# Side-chain replacements in a nanobody against ADP-ribosylation factor-like protein 6

Target, ADP-ribosylation factor-like protein 6 from Euechinoidea: MGACISGLGPQWKDTAKTPMKILIVGLNSAGKTTILYRLMLKEHIFTTPTLGYNSETFTPIAGSTFTMLDLGDWPKLRTRDWHHHHEAEGIAFVVDSADPGSMCDARDFLFKVLKLQGLPRGIPVVVFANKQELSGACDIYQVLEKMELHSVYTNPWYLQAASAANGEGLLEGIKELGQMIQRYRQRNTLKRRRSRGSRIQ

Starting nanobody: EVQLVESGGRLVRTGGSLRLSCAASGSTSDIFLAGWFRQAPGKEREVVALIFWSLGTGWHADFVKGRFTISRDNAKNTVYLQMNSLKPEDTAVYYCAARLRGFPLRYWGQGTQVTVSS

In silico complex, binder last:
Amino acid sequence: MGACISGLGPQWKDTAKTPMKILIVGLNSAGKTTILYRLMLKEHIFTTPTLGYNSETFTPIAGSTFTMLDLGDWPKLRTRDWHHHHEAEGIAFVVDSADPGSMCDARDFLFKVLKLQGLPRGIPVVVFANKQELSGACDIYQVLEKMELHSVYTNPWYLQAASAANGEGLLEGIKELGQMIQRYRQRNTLKRRRSRGSRIQ
Amino acid sequence: EVQLVESGGRLVRTGGSLRLSCAASGSTSDIFLAGWFRQAPGKEREVVALIFWSLGTGWHADFVKGRFTISRDNAKNTVYLQMNSLKPEDTAVYYCAARLRGFPLRYWGQGTQVTVSS
Repeated sequence: MGACISGLGPQWKDTAKTPMKILIVGLNSAGKTTILYRLMLKEHIFTTPTLGYNSETFTPIAGSTFTMLDLGDWPKLRTRDWHHHHEAEGIAFVVDSADPGSMCDARDFLFKVLKLQGLPRGIPVVVFANKQELSGACDIYQVLEKMELHSVYTNPWYLQAASAANGEGLLEGIKELGQMIQRYRQRNTLKRRRSRGSRIQ
Repeated sequence: EVQLVESGGRLVRTGGSLRLSCAASGSTSDIFLAGWFRQAPGKEREVVALIFWSLGTGWHADFVKGRFTISRDNAKNTVYLQMNSLKPEDTAVYYCAARLRGFPLRYWGQGTQVTVSS
């Protein structure tokens, strides 16, 4: 049923039956909802926002199904809204690259999210440096610096230049997140075996 | 898993030039970010330059901008640091580092000593 984003070929496939659960996180107006709809449908469909969060399940890449949770107005979410996040396997963190003045707040928000007790430890993060089409947007290195991503050691991460407005970078970032989730799942399987000790220092 | 081996550190005079190399082996196709860090005696380790594996240019800390240039050679899985206009303050052990997609930890080389004489 879902619309597939074509053009990537079969280079990457998720063989697990369980959809990958991804949180879409970021400050208000960073473009979270626009990213979600672009990945789902390739076209804008205008919907009325709901209070709390949006949850959608779709197949952006052939053979891989994602359930993405758009947490809307994060500071107002209650503890019960977080129970869906206990099973989250990845984060799509959305940054407004055209608003350098808010990037300190975005950094602080990301670091707070990564420390939440309700999230599984070590889940992958793709940071979407969104709004790259706008004049004066911070480039990928400026976003790296302002978000202090090079200092993040608790979670695997990747930084993806993106434009939700024209769709650039969205499929690439989601493909990256899916590959990182597959490795996260594999590491959890190895930890359950308890037979070989740590291979990562 | 990745192994990183630095080379090229040596004694040079103030104003001189030096090129450091960092050869990566192992799961090198997973590298997405690489860089150089340094640690002078009595100081904390600090970032010098970073490069995304997919890009041809890198980022450089302000204290080396215009003097140092990070680059990479895809065919050799090697990251370089070209160091020009060296100052005694650049004396440090220089470490190569890499981040792999899907892994939380940064991988480090063993370091190479650069000494700039006055």

The site on the target centres on a strand carrying Trp157, Tyr158 and Leu159, and on the preceding loop, Val152 to Pro156. Helices contribute Ile140, Tyr141, Leu144, Glu145 and His150, as well as the charged Glu176, Arg183 and Arg187. Numbering is sequential along each chain and follows no antibody scheme.

Every structure here, and every gain, loss or lack of change in binding, is a computational estimate rather than a measurement. Each candidate makes one replacement in the baseline, the best nanobody so far.

## F52V

The nanobody's Phe52, in CDR2, lies against target Ile140, Tyr141, Leu144 and Leu159, and its backbone hydrogen-bonds to Tyr141. If F52V were the only difference from the baseline, would binding remain the same?

No, it is predicted to fall sharply. The candidate cannot be placed reliably on the target, probably because valine is too small to fill this hydrophobic patch.

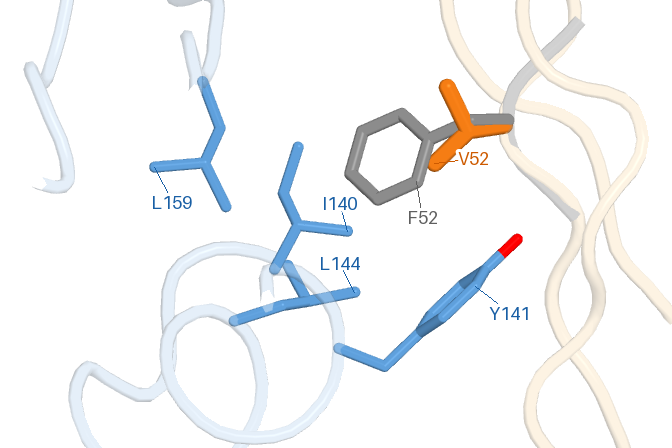
F52V laid onto the baseline's pose, with the old side chain gray, the new one orange, and target Ile140, Tyr141, Leu144 and Leu159 blue. Here and below, any dashes link polar atoms that lie close in one sampled model; only those that persist from model to model count as bonds in the text.

## L105G

Leu105, in CDR3, only grazes target Tyr153. Does the L105G candidate retain less affinity than the baseline?

No, its predicted affinity is far higher, and it becomes the baseline. Gly105 forms a backbone-to-backbone hydrogen bond with Tyr153, and nanobody Arg99 gains a bond to the backbone of target Asn155. Glycine's small size and flexibility may let the two loops settle together.

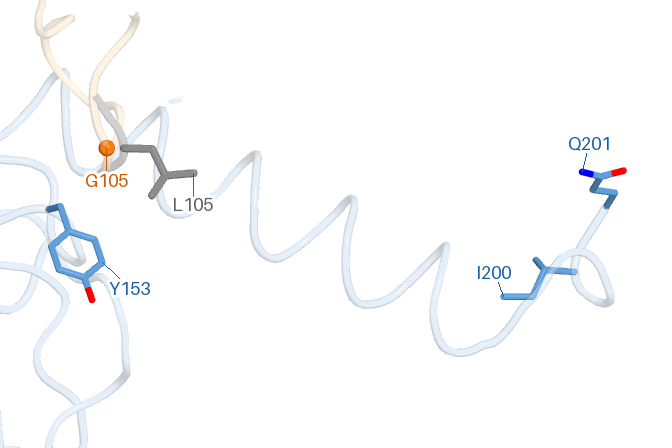
L105G with target Tyr153, Ile200 and Gln201.

## F32W

Phe32, in CDR1, rests on target Trp157 and Tyr158. Does F32W favour binding or disfavour it?

It strongly disfavours binding in the model, so Phe32 stays. Tryptophan meets the same two residues, and the contacts alone do not explain the loss.

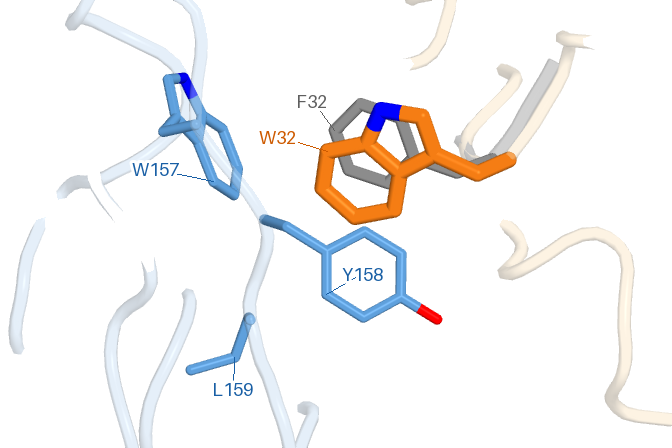
F32W with target Trp157, Tyr158 and Leu159.

## R101Y

Arg101, in CDR3, lies against target Tyr158 and Glu176, and its backbone hydrogen-bonds to Arg183. Does binding get worse or better with R101Y?

Much worse, by the prediction. Tyr101 keeps the backbone bond but leans on Arg183, leaving Tyr158 and Glu176. Losing a positive charge beside the glutamate probably contributes.

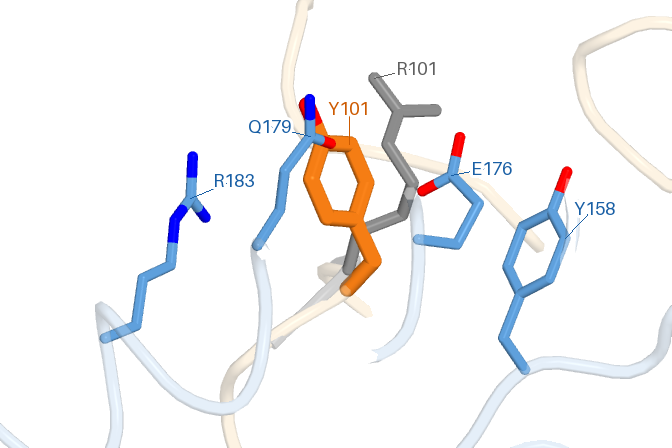
R101Y with target Tyr158, Glu176, Gln179 and Arg183.

## F103Y

Phe103, in CDR3, sits against target Arg183. How would you characterise the outcome of F103Y?

Predicted binding is essentially unchanged, and the baseline stands. Tyrosine makes the same contact, and its hydroxyl seems to add nothing.

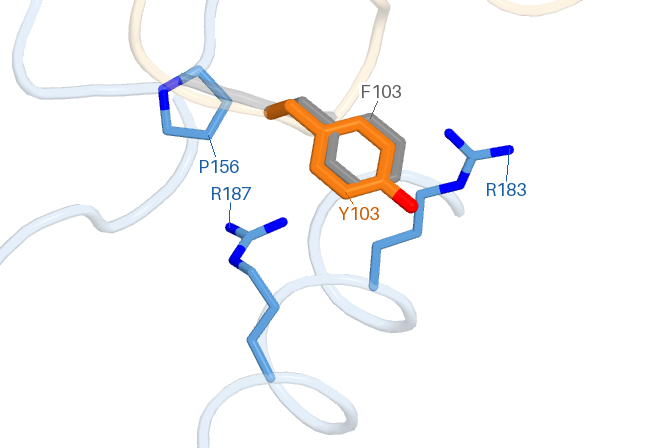
F103Y with target Pro156, Arg183 and Arg187.

## T57M

Thr57, in CDR2, hydrogen-bonds through its backbone to target Tyr141. What does T57M do to binding?

It impairs modelled binding. The bond survives, so the contacts give no explanation, though the short, branched threonine may support the loop's shape better.

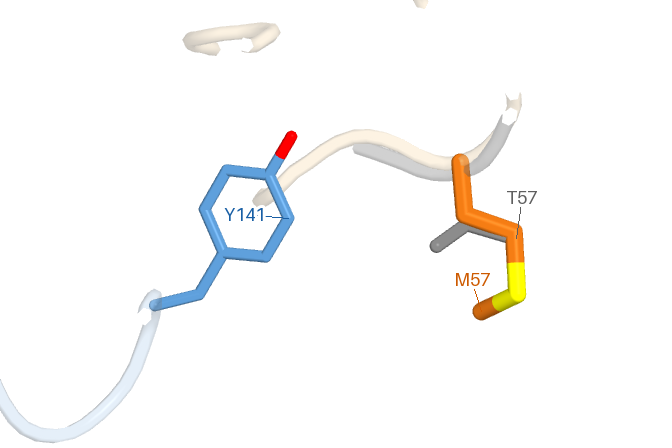
T57M with target Tyr141.

## R101S

Arg101 still touches target Tyr158 and Glu176 and bonds through its backbone to Arg183. With R101S as the only difference, would binding remain the same?

No, it is expected to decrease. Ser101 keeps the backbone bond and hydrogen-bonds to Glu176, but loses the packing. Like tyrosine it lacks the positive charge, although its link to Glu176 may be why it costs less.

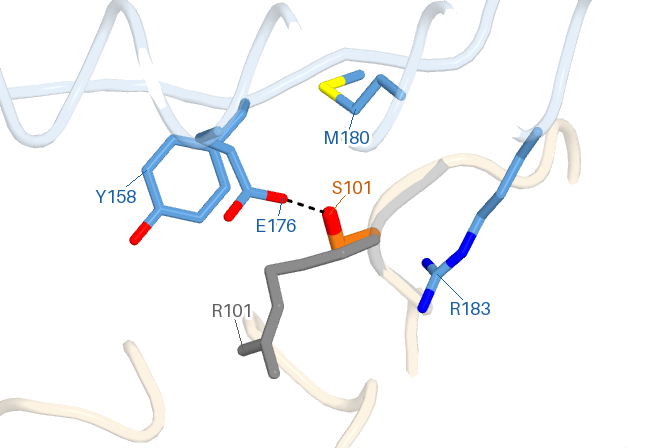
R101S with target Tyr158, Glu176, Met180 and Arg183.

## R99I

Arg99, in CDR3, hydrogen-bonds to the target backbone at Val152 and Asn155 and lies against Trp157. Does the R99I candidate retain less affinity than the baseline?

Yes, far less, as computed. Isoleucine still meets Trp157, and nanobody Leu33 now reaches target Leu144, but both hydrogen bonds vanish. Nonpolar contact apparently cannot replace arginine's hold on the target loop.

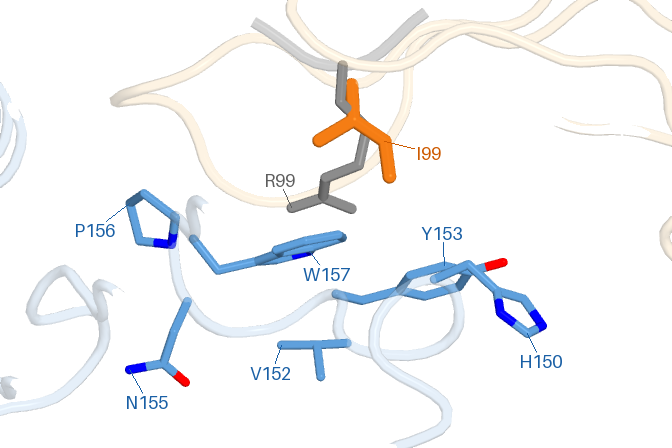
R99I with target Val152, Asn155, Trp157 and their neighbours.

## G102S

Gly102, in CDR3, makes a backbone hydrogen bond to target Arg187. Does G102S favour binding or disfavour it?

It is predicted to disfavour binding heavily. Ser102 keeps that bond and both touches and hydrogen-bonds to target Arg183, while nanobody Phe103 and Arg106 gain packing with target Arg187 and Tyr153, respectively. However, nanobody Arg101 loses its backbone bond to Arg183. Despite the added contacts, serine may distort a turn that suits glycine.

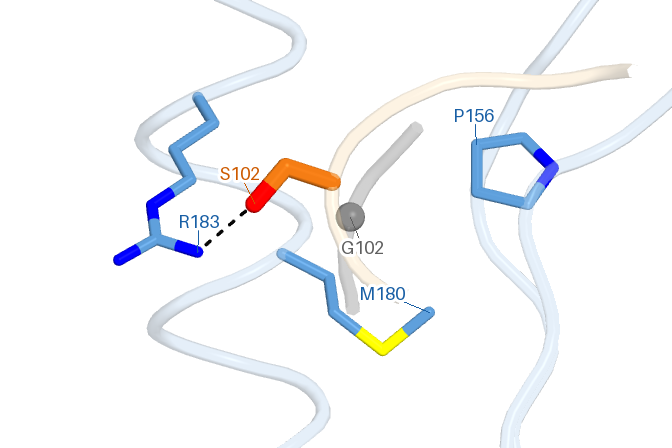
G102S with target Pro156, Met180 and Arg183.

## F32M

Phe32 sets its ring against target Trp157 and Tyr158. Is binding worse or better with F32M?

Far worse, in the model. Methionine keeps both partners, as tryptophan does, so the contacts again leave the loss unexplained. Together the two candidates suggest a need for phenylalanine's particular size and shape.

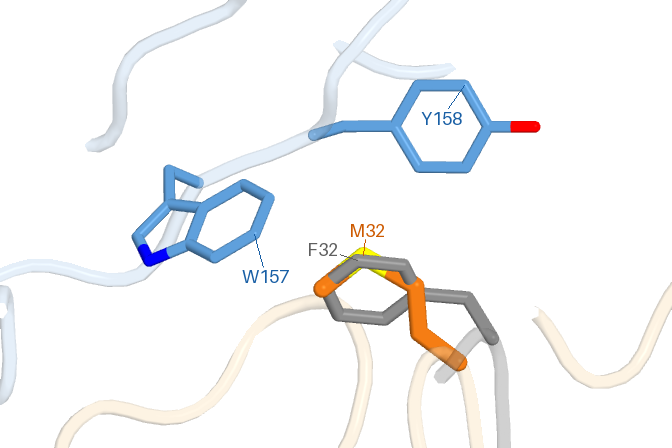
F32M with target Trp157 and Tyr158.

## G58Y

Gly58, in CDR2, makes only glancing contact with target Tyr141. What is the binding outcome of G58Y?

Predicted binding is severely impaired. No dependable arrangement of the complex emerges, perhaps because there is no room for a ring here.

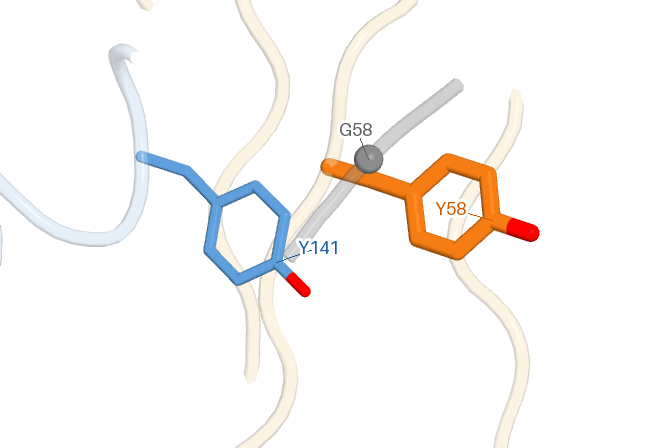
G58Y with target Tyr141.

## W53S

Trp53, in CDR2, has no lasting contact with the target. What does W53S do to binding?

It enhances predicted binding and joins L105G in the baseline. Ser53 does not engage the target either, though nanobody Arg106 gains packing against target Tyr153. The benefit is presumably indirect.

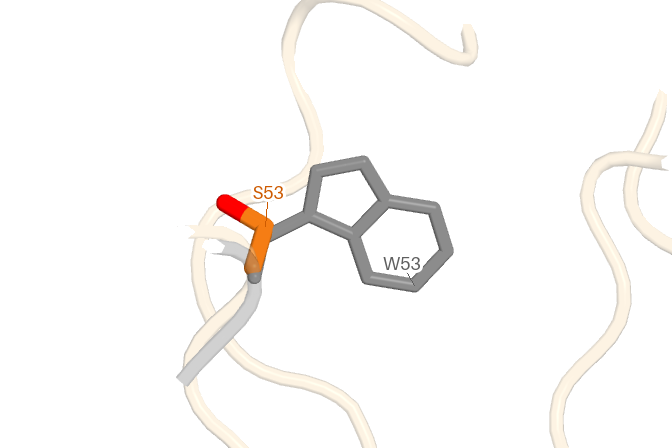
W53S, with no target residue near enough to draw.

## R106Y

Arg106, in CDR3, hydrogen-bonds to the backbone of target His150, and both bonds to and rests on Tyr153. If R106Y were the only change, would binding stay the same?

No, it is predicted to increase, and the replacement is carried forward. Tyr106 keeps the His150 bond and the packing against Tyr153, though not the hydrogen bond to it. Contact between two aromatic rings may more than repay that loss.

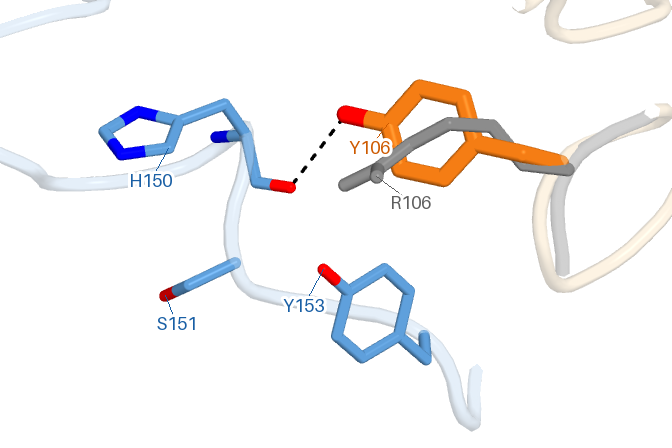
R106Y with target His150, Ser151 and Tyr153.

## D30S

Asp30, in CDR1, forms a salt bridge with target Arg183. Does the D30S candidate retain less affinity than the baseline?

No, its computed affinity is about the same, and Asp30 stays. Serine finds no stable partner on the target, so the bridge seems to be worth little, as is common for charge pairs exposed to water.

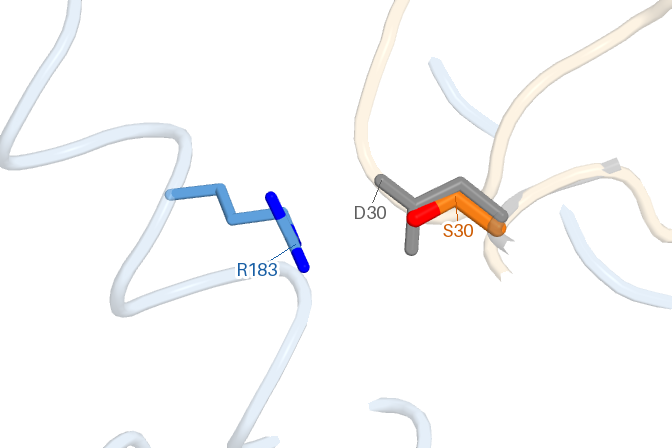
D30S with target Arg183.

## F103L

Phe103 now lies against target Arg183 and Arg187. Does F103L favour binding or disfavour it?

Neither, the prediction suggests, so the baseline holds. Leucine touches both arginines, implying that an aromatic ring is optional here.

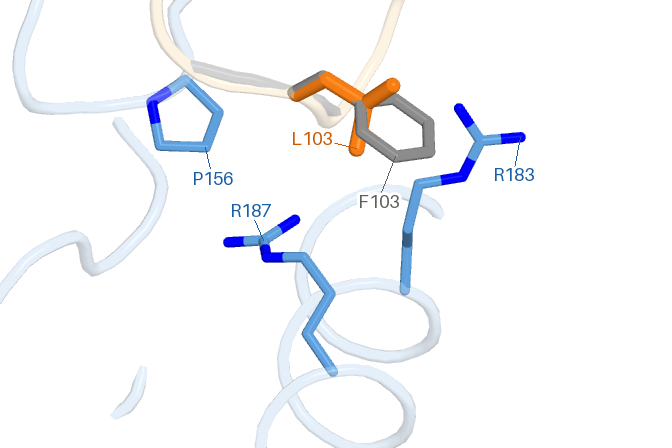
F103L with target Pro156, Arg183 and Arg187.

## F103I

Phe103 again starts out against target Arg183 and Arg187. Does binding get worse or better with F103I?

Most likely neither, as modelled, and Phe103 is kept. Isoleucine merely brushes target Pro156 and Arg187, so close packing at this position appears to matter little.

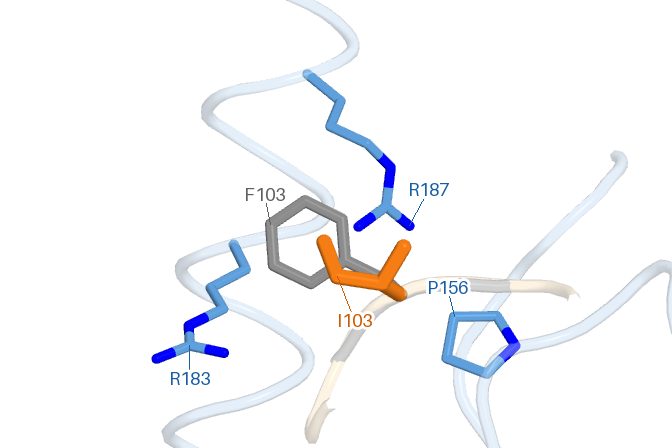
F103I with target Pro156, Arg183 and Arg187.

## L55F

Leu55, in CDR2, leans on target Tyr141. How would you characterise the outcome of L55F?

Predicted binding is about the same, and Leu55 remains. Phe55 rests on target Ile140 and bonds through its backbone to Tyr141, while nanobody Thr57 loses its own bond to Tyr141. Nanobody Pro104 also gains contact with target Thr154. The gains and losses seem to cancel.

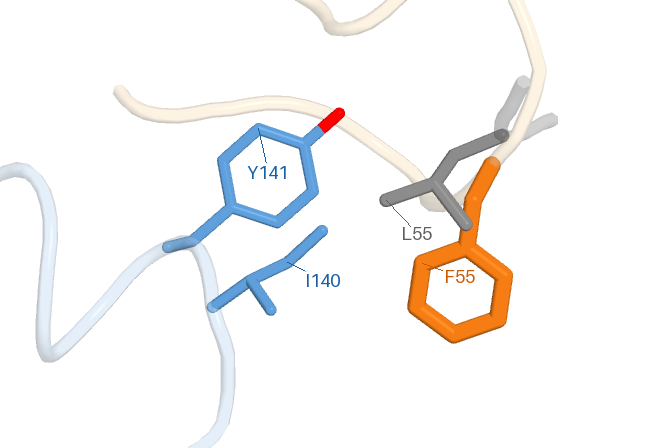
L55F with target Ile140 and Tyr141.

## L105G, W53S and R106Y together

The best design carries these three replacements. It is predicted to bind far better than the starting nanobody, and its interface is modelled with confidence.

Its sequence: EVQLVESGGRLVRTGGSLRLSCAASGSTSDIFLAGWFRQAPGKEREVVALIFSSLGTGWHADFVKGRFTISRDNAKNTVYLQMNSLKPEDTAVYYCAARLRGFPGYYWGQGTQVTVSS

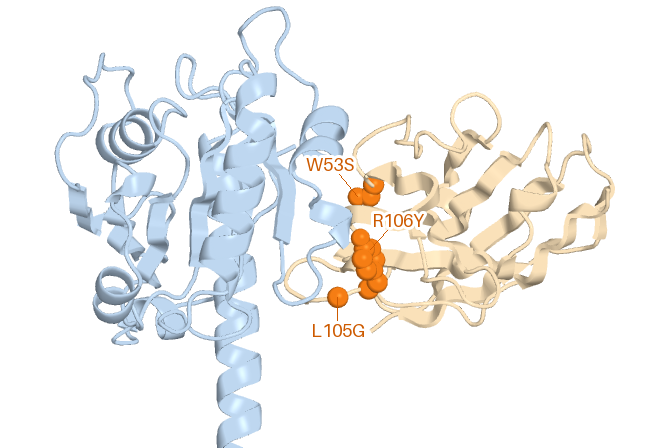
The whole complex, with the target pale blue, the nanobody pale orange, and W53S, L105G and R106Y marked by orange spheres.

## What this target wants from a binder

The predictions favour two phenylalanines on the nanobody: Phe52 on the hydrophobic patch around target Tyr141, and Phe32 against target Trp157 and Tyr158. In CDR3 they favour Arg99 bonding to the target loop's backbone, Arg101 beside target Glu176, and Gly105 and Tyr106 fitting against target Tyr153. Serine is preferred to tryptophan at position 53, despite making no lasting contact.

They disfavour shrinking Phe52 to valine, exchanging Phe32 for a larger ring or a flexible chain, and giving up either Arg99 or Arg101. They also argue against methionine at 57 and against adding side chains at Gly58 or Gly102. Positions 30, 55 and 103 tolerate the replacements tried, with no predicted gain.